Designing a minibinder for the regulatory protein ArsR

How can a small helical protein cover a greasy patch edged with both positive and negative charges? The site on ArsR, a regulatory protein from Desulfurobacteriaceae, poses this problem, mixing leucines, isoleucines and a phenylalanine with lysines and glutamates.

Target sequence: MVLLSEISKGELIRKAEILKVLGHPERLAILFLVYDKELCVKELMKELQISQPKVSQHVGLMKELGILSFHKEGTKVLYKLDNPEVREIIDTLLKFV

Starting binder, 87 residues: SRRRRDLLLILIVAYFLYLAAEEGDDDLIEFNLDIAARGVRNLPEVFRRHPEYRREIKELVRELRRRGYSPRADAYLDEMLEILDAQ

Co-folded model of the target and the binder:
């Protein structure tokens, strides 16, 4: 694909890995929800109306891959999106609407 | 820069088309094609500025259309071809 010659190979590989994870509606929705705020699993369950095991699986995968980060506030784990490469992709996707 | 932002937009559309091509689940195929179609529909000026990349995207969409998917997936592909051909 000729498009790839204008972006560094390392950047292309990283973007492809991120986009592969985002090709799932529940994972993409999580990233839209945490773009501007921090949410715990319970809040994500409420916003998406999906089960705790499904939320935990999605955020766990995205945390393991470096797509999401988190911090603890008391007994809560709050998920957030501060990875600049992921934010750039999400910012671009937000323009598609 | 505008060029870098344009190329990222085109790359994202291309990758959602690629994800759909690798997918076996009709619902996920339709999801990924919906996202790609939104990019083509809502940002046509980006494709106009980059005719060689527009041509590459058209060729990929045509290949997927020849494969045939669900009616909804094919509708997304037809919409993208109509927009890209009009340029």
């Amino acid at each position: 694909m000729v498009l790839l010659s204008e972006i560094s190979k390392g950047e292309l590989i990283r973007k492809a890995e991120i986009l592969k994870v985002l090709g799932h509606p529940e994972r993409l929705a999580i990233l839209f929800l945490v773009y501007d705020k921090e949410l715990c699993v319970k809040e994500l369950m409420k916003e998406l109306q999906i089960s705790q095991p499904k939320v935990s699986q999605h955020v766990g995968l995205m945390k393991e891959l470096g797509i999401l980060s988190f911090h603890k506030e008391g007994t809560k784990v709050l998920y957030k999106l501060d990875n600049p490469e992921v934010r750039e992709i999400i910012d671009t996707l937000l323009k598609f609407v | 820069s505008r060029r870098r932002r344009d190329l990222l937009l085109i790359l994202i559309v291309a990758y959602f088309l690629y994800l759909a091509a690798e997918e076996g689940d009709d619902d996920l195929i339709e999801f990924n094609l919906d996202i790609a179609a939104r990019g083509v529909r809502n940002l046509p000026e980006v494709f106009r500025r980059h005719p060689e990349y527009r041509r590459e995207i058209k060729e990929l969409v045509r290949e997927l259309r020849r494969r045939g998917y669900s009616p909804r997936a094919d509708a997304y592909l037809d919409e993208m071809l109509e927009i890209l051909d009009a340029q």

Every structure and outcome here is computed, and none is measured. Each mutant is made from the best binder so far, the incumbent, and compared with it.

Problem. Binder Asn42, in helix 2, lies against target Phe96 and hydrogen-bonds to its backbone. Could N42K give a tighter hold?

Solution. Yes, a tighter hold is predicted, and this mutant becomes the incumbent. Lysine still meets Phe96 but bonds to the backbone of target Val97, probably helped by its longer reach.

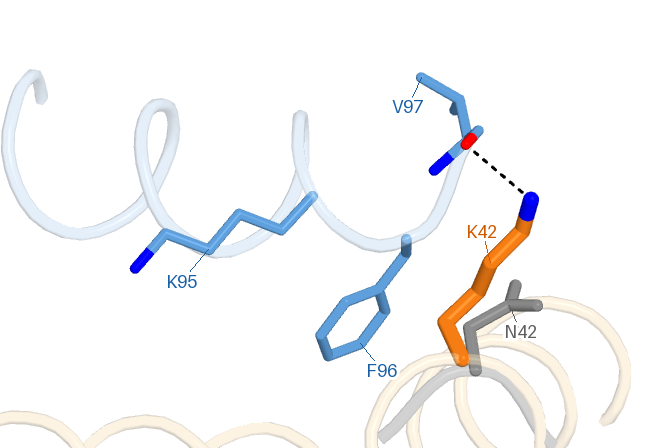
N42K near target Lys95, Phe96 and Val97, with the old side chain gray, the new one orange and target residues blue. These views use one predicted model apiece and draw its polar contacts as dashes; the description keeps to bonds found in a majority of the models.

Problem. Binder Leu7, in helix 1, touches target Leu3 and Glu6, while binder Arg38, in helix 2, touches target Phe96. Is L7W/R38Y bad news for binding?

Solution. Yes, predicted binding suffers greatly. The binder cannot be placed reliably, so contacts offer no explanation, and either mutation could be responsible.

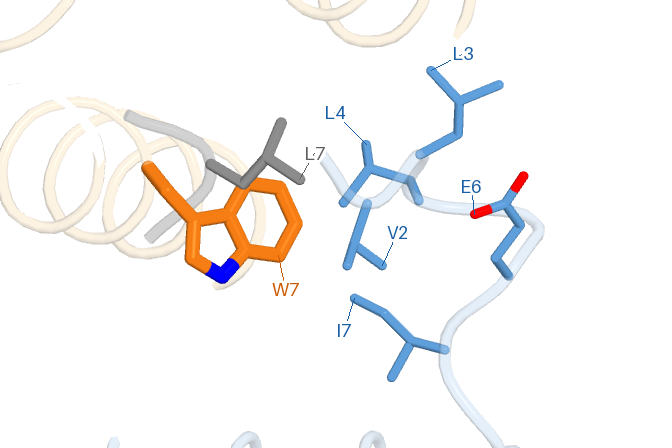
L7W near target Leu3, Leu4 and Glu6.

Problem. Binder Leu43, in a loop, grazes target Lys95. Which binds more tightly, L43D or the incumbent?

Solution. The incumbent, by prediction. Aspartate finds no lasting partner, and binder Ile12 loses target Leu19 and Ile89. A charge may be unwelcome beside this nonpolar patch.

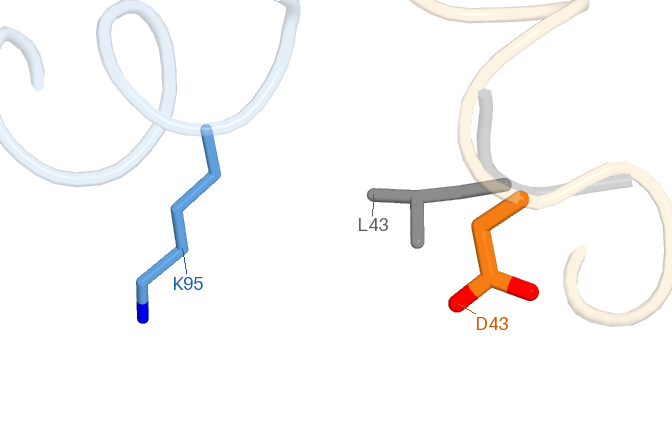
L43D near target Lys95.

Problem. Binder Lys42 touches target Phe96 and bonds to the Val97 backbone. Could K42Y strengthen the grip?

Solution. No, the modelled grip loosens. Tyrosine rests on target Lys95 and Phe96, but the hydrogen bond goes, and binder Ile12 loses target Leu19 and Leu93. A slender donor seems preferable to a ring.

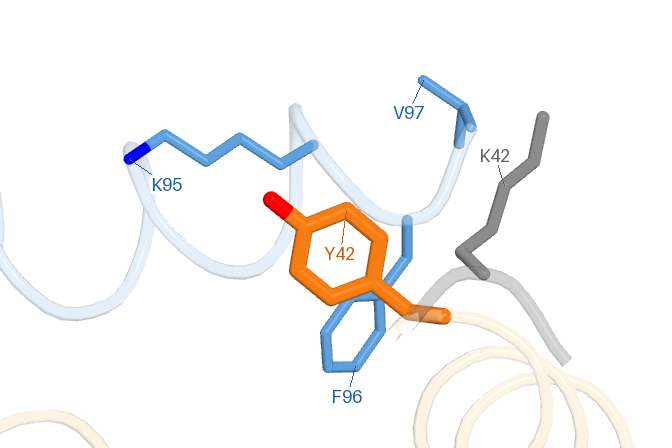
K42Y near target Lys95, Phe96 and Val97.

Problem. Binder Ile12, in helix 1, nestles among target Leu19, Ile89, Thr92, Leu93 and Phe96. Does I12L harm binding?

Solution. Yes, the computed loss is large. Leucine keeps three partners but misses Ile89 and Phe96. The two side chains are isomers, so the pocket apparently cares where the branch falls.

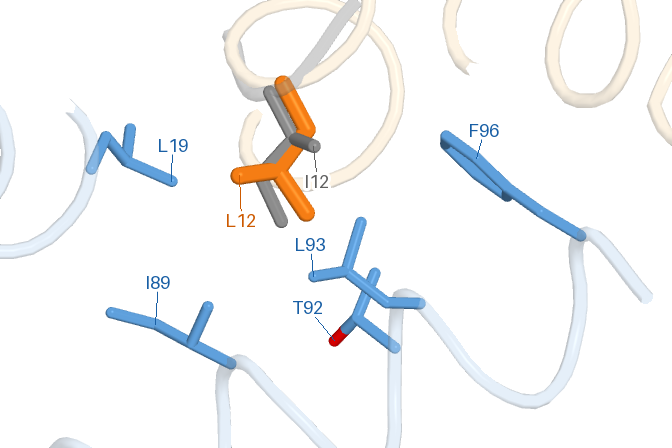
I12L among target Leu19, Ile89, Thr92, Leu93 and Phe96.

Problem. Binder Asn32, in helix 2, only brushes target Gly23. Which holds more tightly, N32R or the incumbent?

Solution. N32R is predicted to, and takes over as incumbent. Arginine hydrogen-bonds to the Gly23 backbone, apparently spanning a gap too wide for asparagine. Binder Phe16 also trades target Leu19 and Leu93 for Gly23.

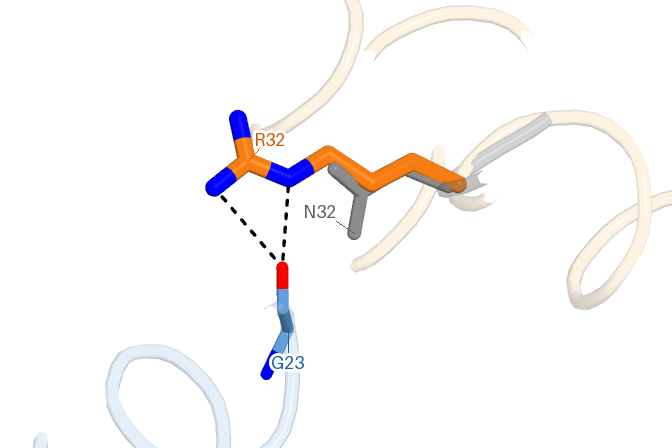
N32R near target Gly23.

Problem. Binder Ile10, in helix 1, makes glancing contact with target Leu3. Could I10L tighten the hold?

Solution. No, the expected hold stays similar, so Ile10 remains. Leucine settles against Leu3, but this contact is probably too peripheral to matter.

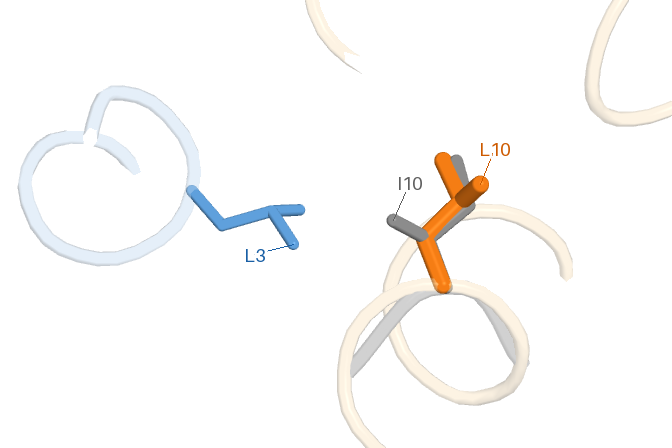
I10L near target Leu3.

Problem. Binder Gly39, in helix 2, just reaches target Phe96. Is G39F bad news?

Solution. Yes, predicted binding falls sharply. No trustworthy arrangement of the complex emerges, so crowding by the added ring is only a plausible guess.

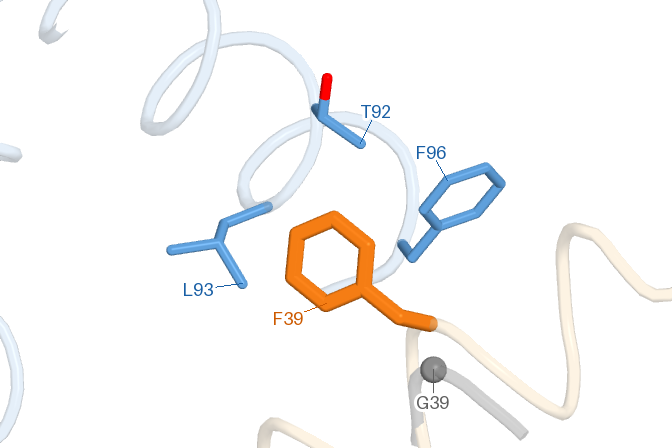
G39F near target Thr92, Leu93 and Phe96.

Problem. Binder Leu19, in helix 1, touches target Lys20. Binder Glu56, in helix 4, touches target Met1 and Val2, bonding to the latter's backbone. Which binds better, L19M/E56M or the incumbent?

Solution. The double mutant, by computation, and both mutations carry forward. Binder Met19 spreads across target Leu19, Lys20 and Gly23, while Met56 keeps no stable contact. The wider coverage may explain the gain, but neither mutation is tested alone.

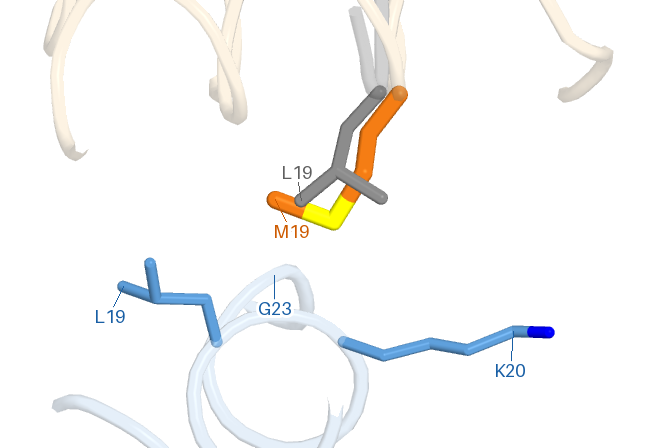
L19M near target Leu19, Lys20 and Gly23.

Problem. Binder Arg5, in helix 1, sits near the like charge of target Lys95. Could R5T improve the hold?

Solution. No, the predicted hold is much the same, and Arg5 stays. Threonine touches Lys95 without the repulsion, but binder Leu8 loses target Thr92 and binder Arg38 loses target Val97, perhaps cancelling any benefit.

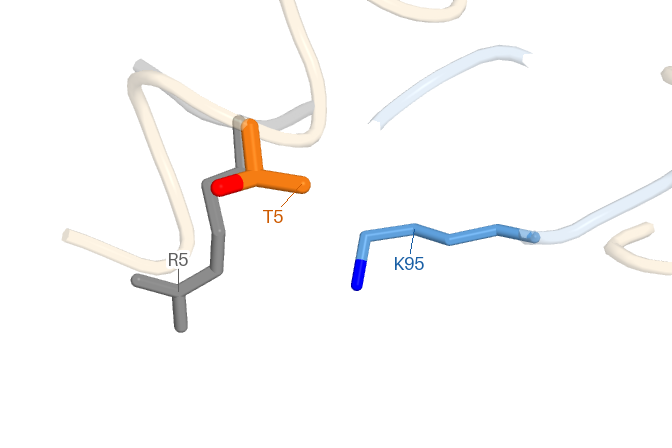
R5T near target Lys95.

Problem. Binder Leu9, in helix 1, leans on target Phe96. Does L9K hurt binding?

Solution. Yes, modelled binding weakens. Lysine meets target Thr92 instead, and binder Ile35 and Arg38 lose target Val97. Other residues pick up Phe96, but a charge probably suits this oily spot poorly.

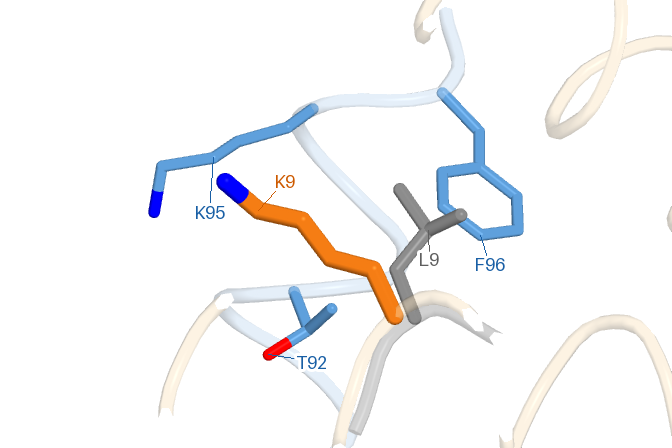
L9K near target Thr92, Lys95 and Phe96.

Problem. Binder Leu43 now rests on target Phe96. Which binds more tightly, L43F or the incumbent?

Solution. Neither: the predictions look equivalent, and leucine stays. Phenylalanine touches target Lys95 and Phe96. Taken with L43D, this suggests that nonpolar character matters more here than size.

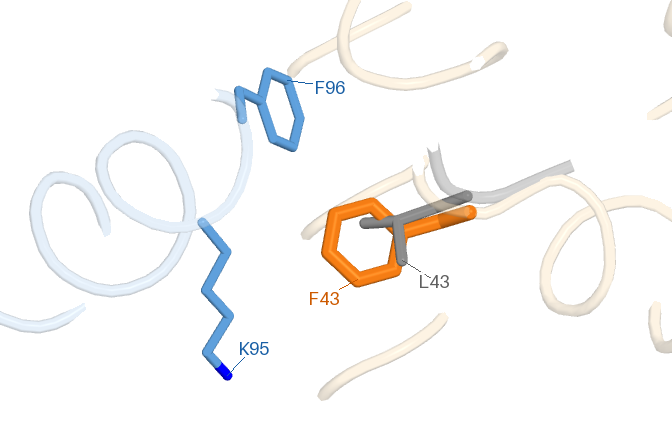
L43F near target Lys95 and Phe96.

Problem. In helix 1, binder Arg4 forms salt bridges with target Glu11 and Glu88 and bonds to the Glu6 backbone, close to Lys15. Binder Leu11 touches target Leu12. Could R4Y/L11H give a firmer hold?

Solution. No, a far looser one is predicted. Tyrosine merely lies against Glu88, and histidine meets target Leu3 instead of Leu12. Losing either the salt bridges or the nonpolar contact could account for this.

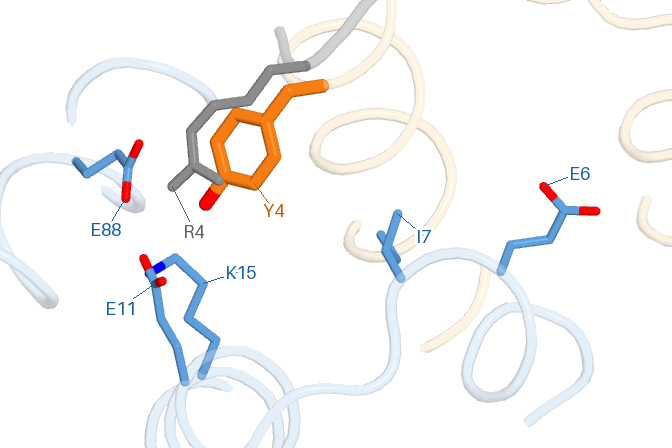
R4Y near target Glu6, Glu11, Lys15 and Glu88.

Problem. Binder Tyr15, in helix 1, covers target Ala16, Leu19 and Lys20. Is Y15S bad news?

Solution. No, the prediction is neutral, and tyrosine is kept. Serine touches only Leu19, but binder Leu11 now reaches that target residue too, possibly compensating for the missing ring.

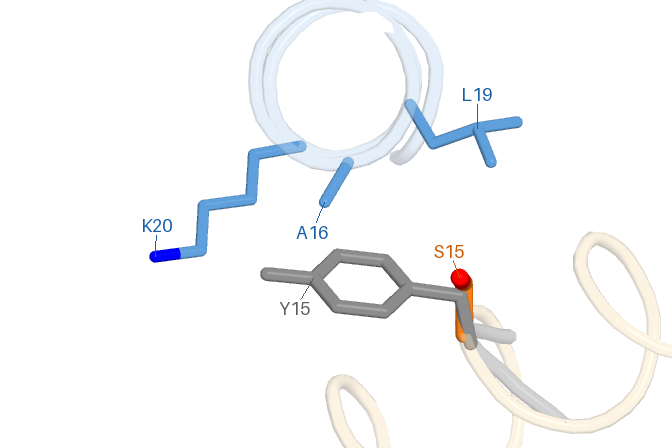
Y15S near target Ala16, Leu19 and Lys20.

Problem. Binder Arg4 bridges target Glu11 and Glu88, and binder Gly39 skims target Phe96. Which binds better, R4N/G39V or the incumbent?

Solution. The incumbent, by a wide predicted margin. Asparagine holds no steady contact, valine presses on Phe96, and binder Leu8 loses target Lys15 and Thr92. Lost charge pairing and crowding are both possible causes, and this mutant cannot separate them.

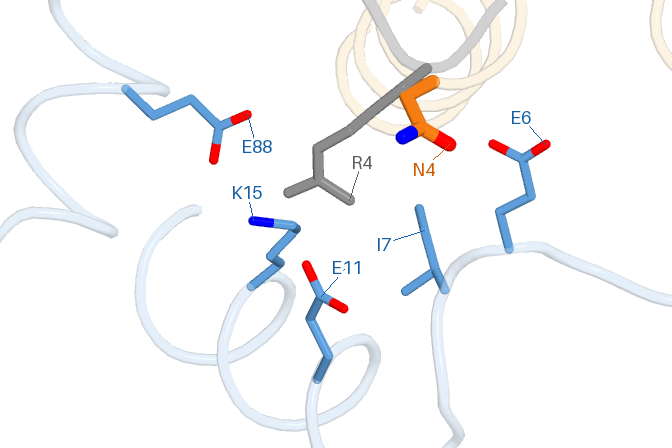
R4N near target Glu6, Glu11, Lys15 and Glu88.

Problem. Binder Leu11 sits against target Leu12. Could L11K tighten the hold?

Solution. No, the computed hold is much weaker. Lysine finds no stable partner. Binder Glu22 gains a salt bridge to target Lys20, but those from binder Arg3 to target Glu6 and binder Arg4 to target Glu11 disappear. As R4Y/L11H also suggests, this position seems to need a nonpolar side chain.

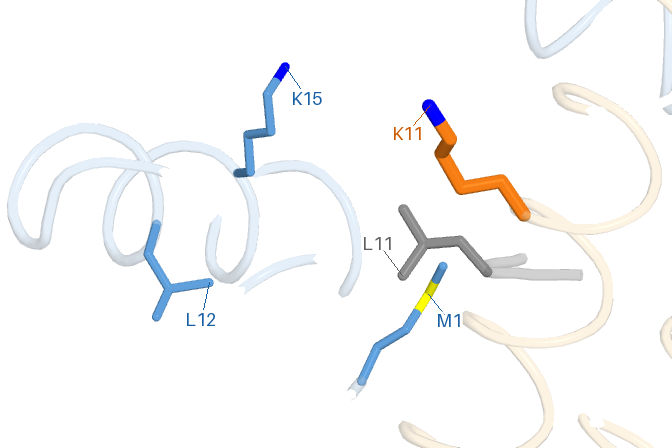
L11K near target Met1, Leu12 and Lys15.

The best design overall carries L19M/N32R/N42K/E56M. It is predicted to bind far better than the starting binder, and its interface is modelled with confidence.

Final binder: SRRRRDLLLILIVAYFLYMAAEEGDDDLIEFRLDIAARGVRKLPEVFRRHPEYRRMIKELVRELRRRGYSPRADAYLDEMLEILDAQ

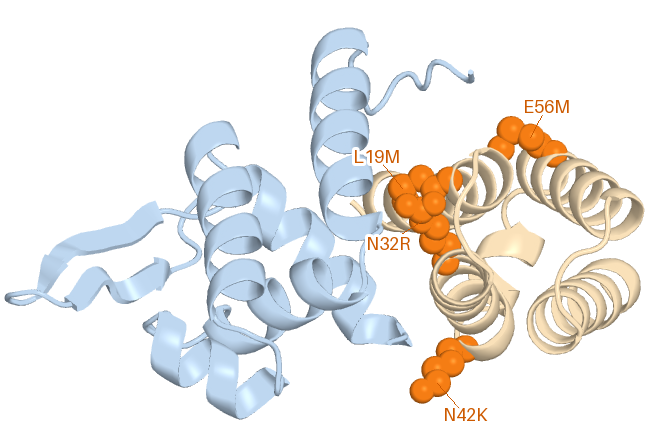
The final complex, with the target pale blue, the binder pale orange and the side chains that differ from the start as orange spheres.

What does this target want? The predictions favor a closely fitted nonpolar core on binder helix 1: Ile12 among target Leu19, Ile89, Thr92 and Leu93, Leu11 against target Leu12, and Leu9 against target Phe96. Binder Phe31 covers target Gly23, His24, Pro25 and Leu28, though no mutant tests it.

At the edges, the models favor long, flexible side chains. Binder Arg32 reaches the target Gly23 backbone, and Lys42 outperforms asparagine and tyrosine beside target Phe96, although its bond to Val97 is absent from the final model. Methionines at binder positions 19 and 56 are supported only as a pair. Binder Arg4 appears worth keeping for target Glu11 and Glu88, but it is never changed alone.

The predictions disfavor lysine at binder positions 9 and 11, aspartate at 43, leucine at 12 and bulk in place of Gly39. They leave some freedom at positions 5, 10 and 15, and accept either leucine or phenylalanine at 43.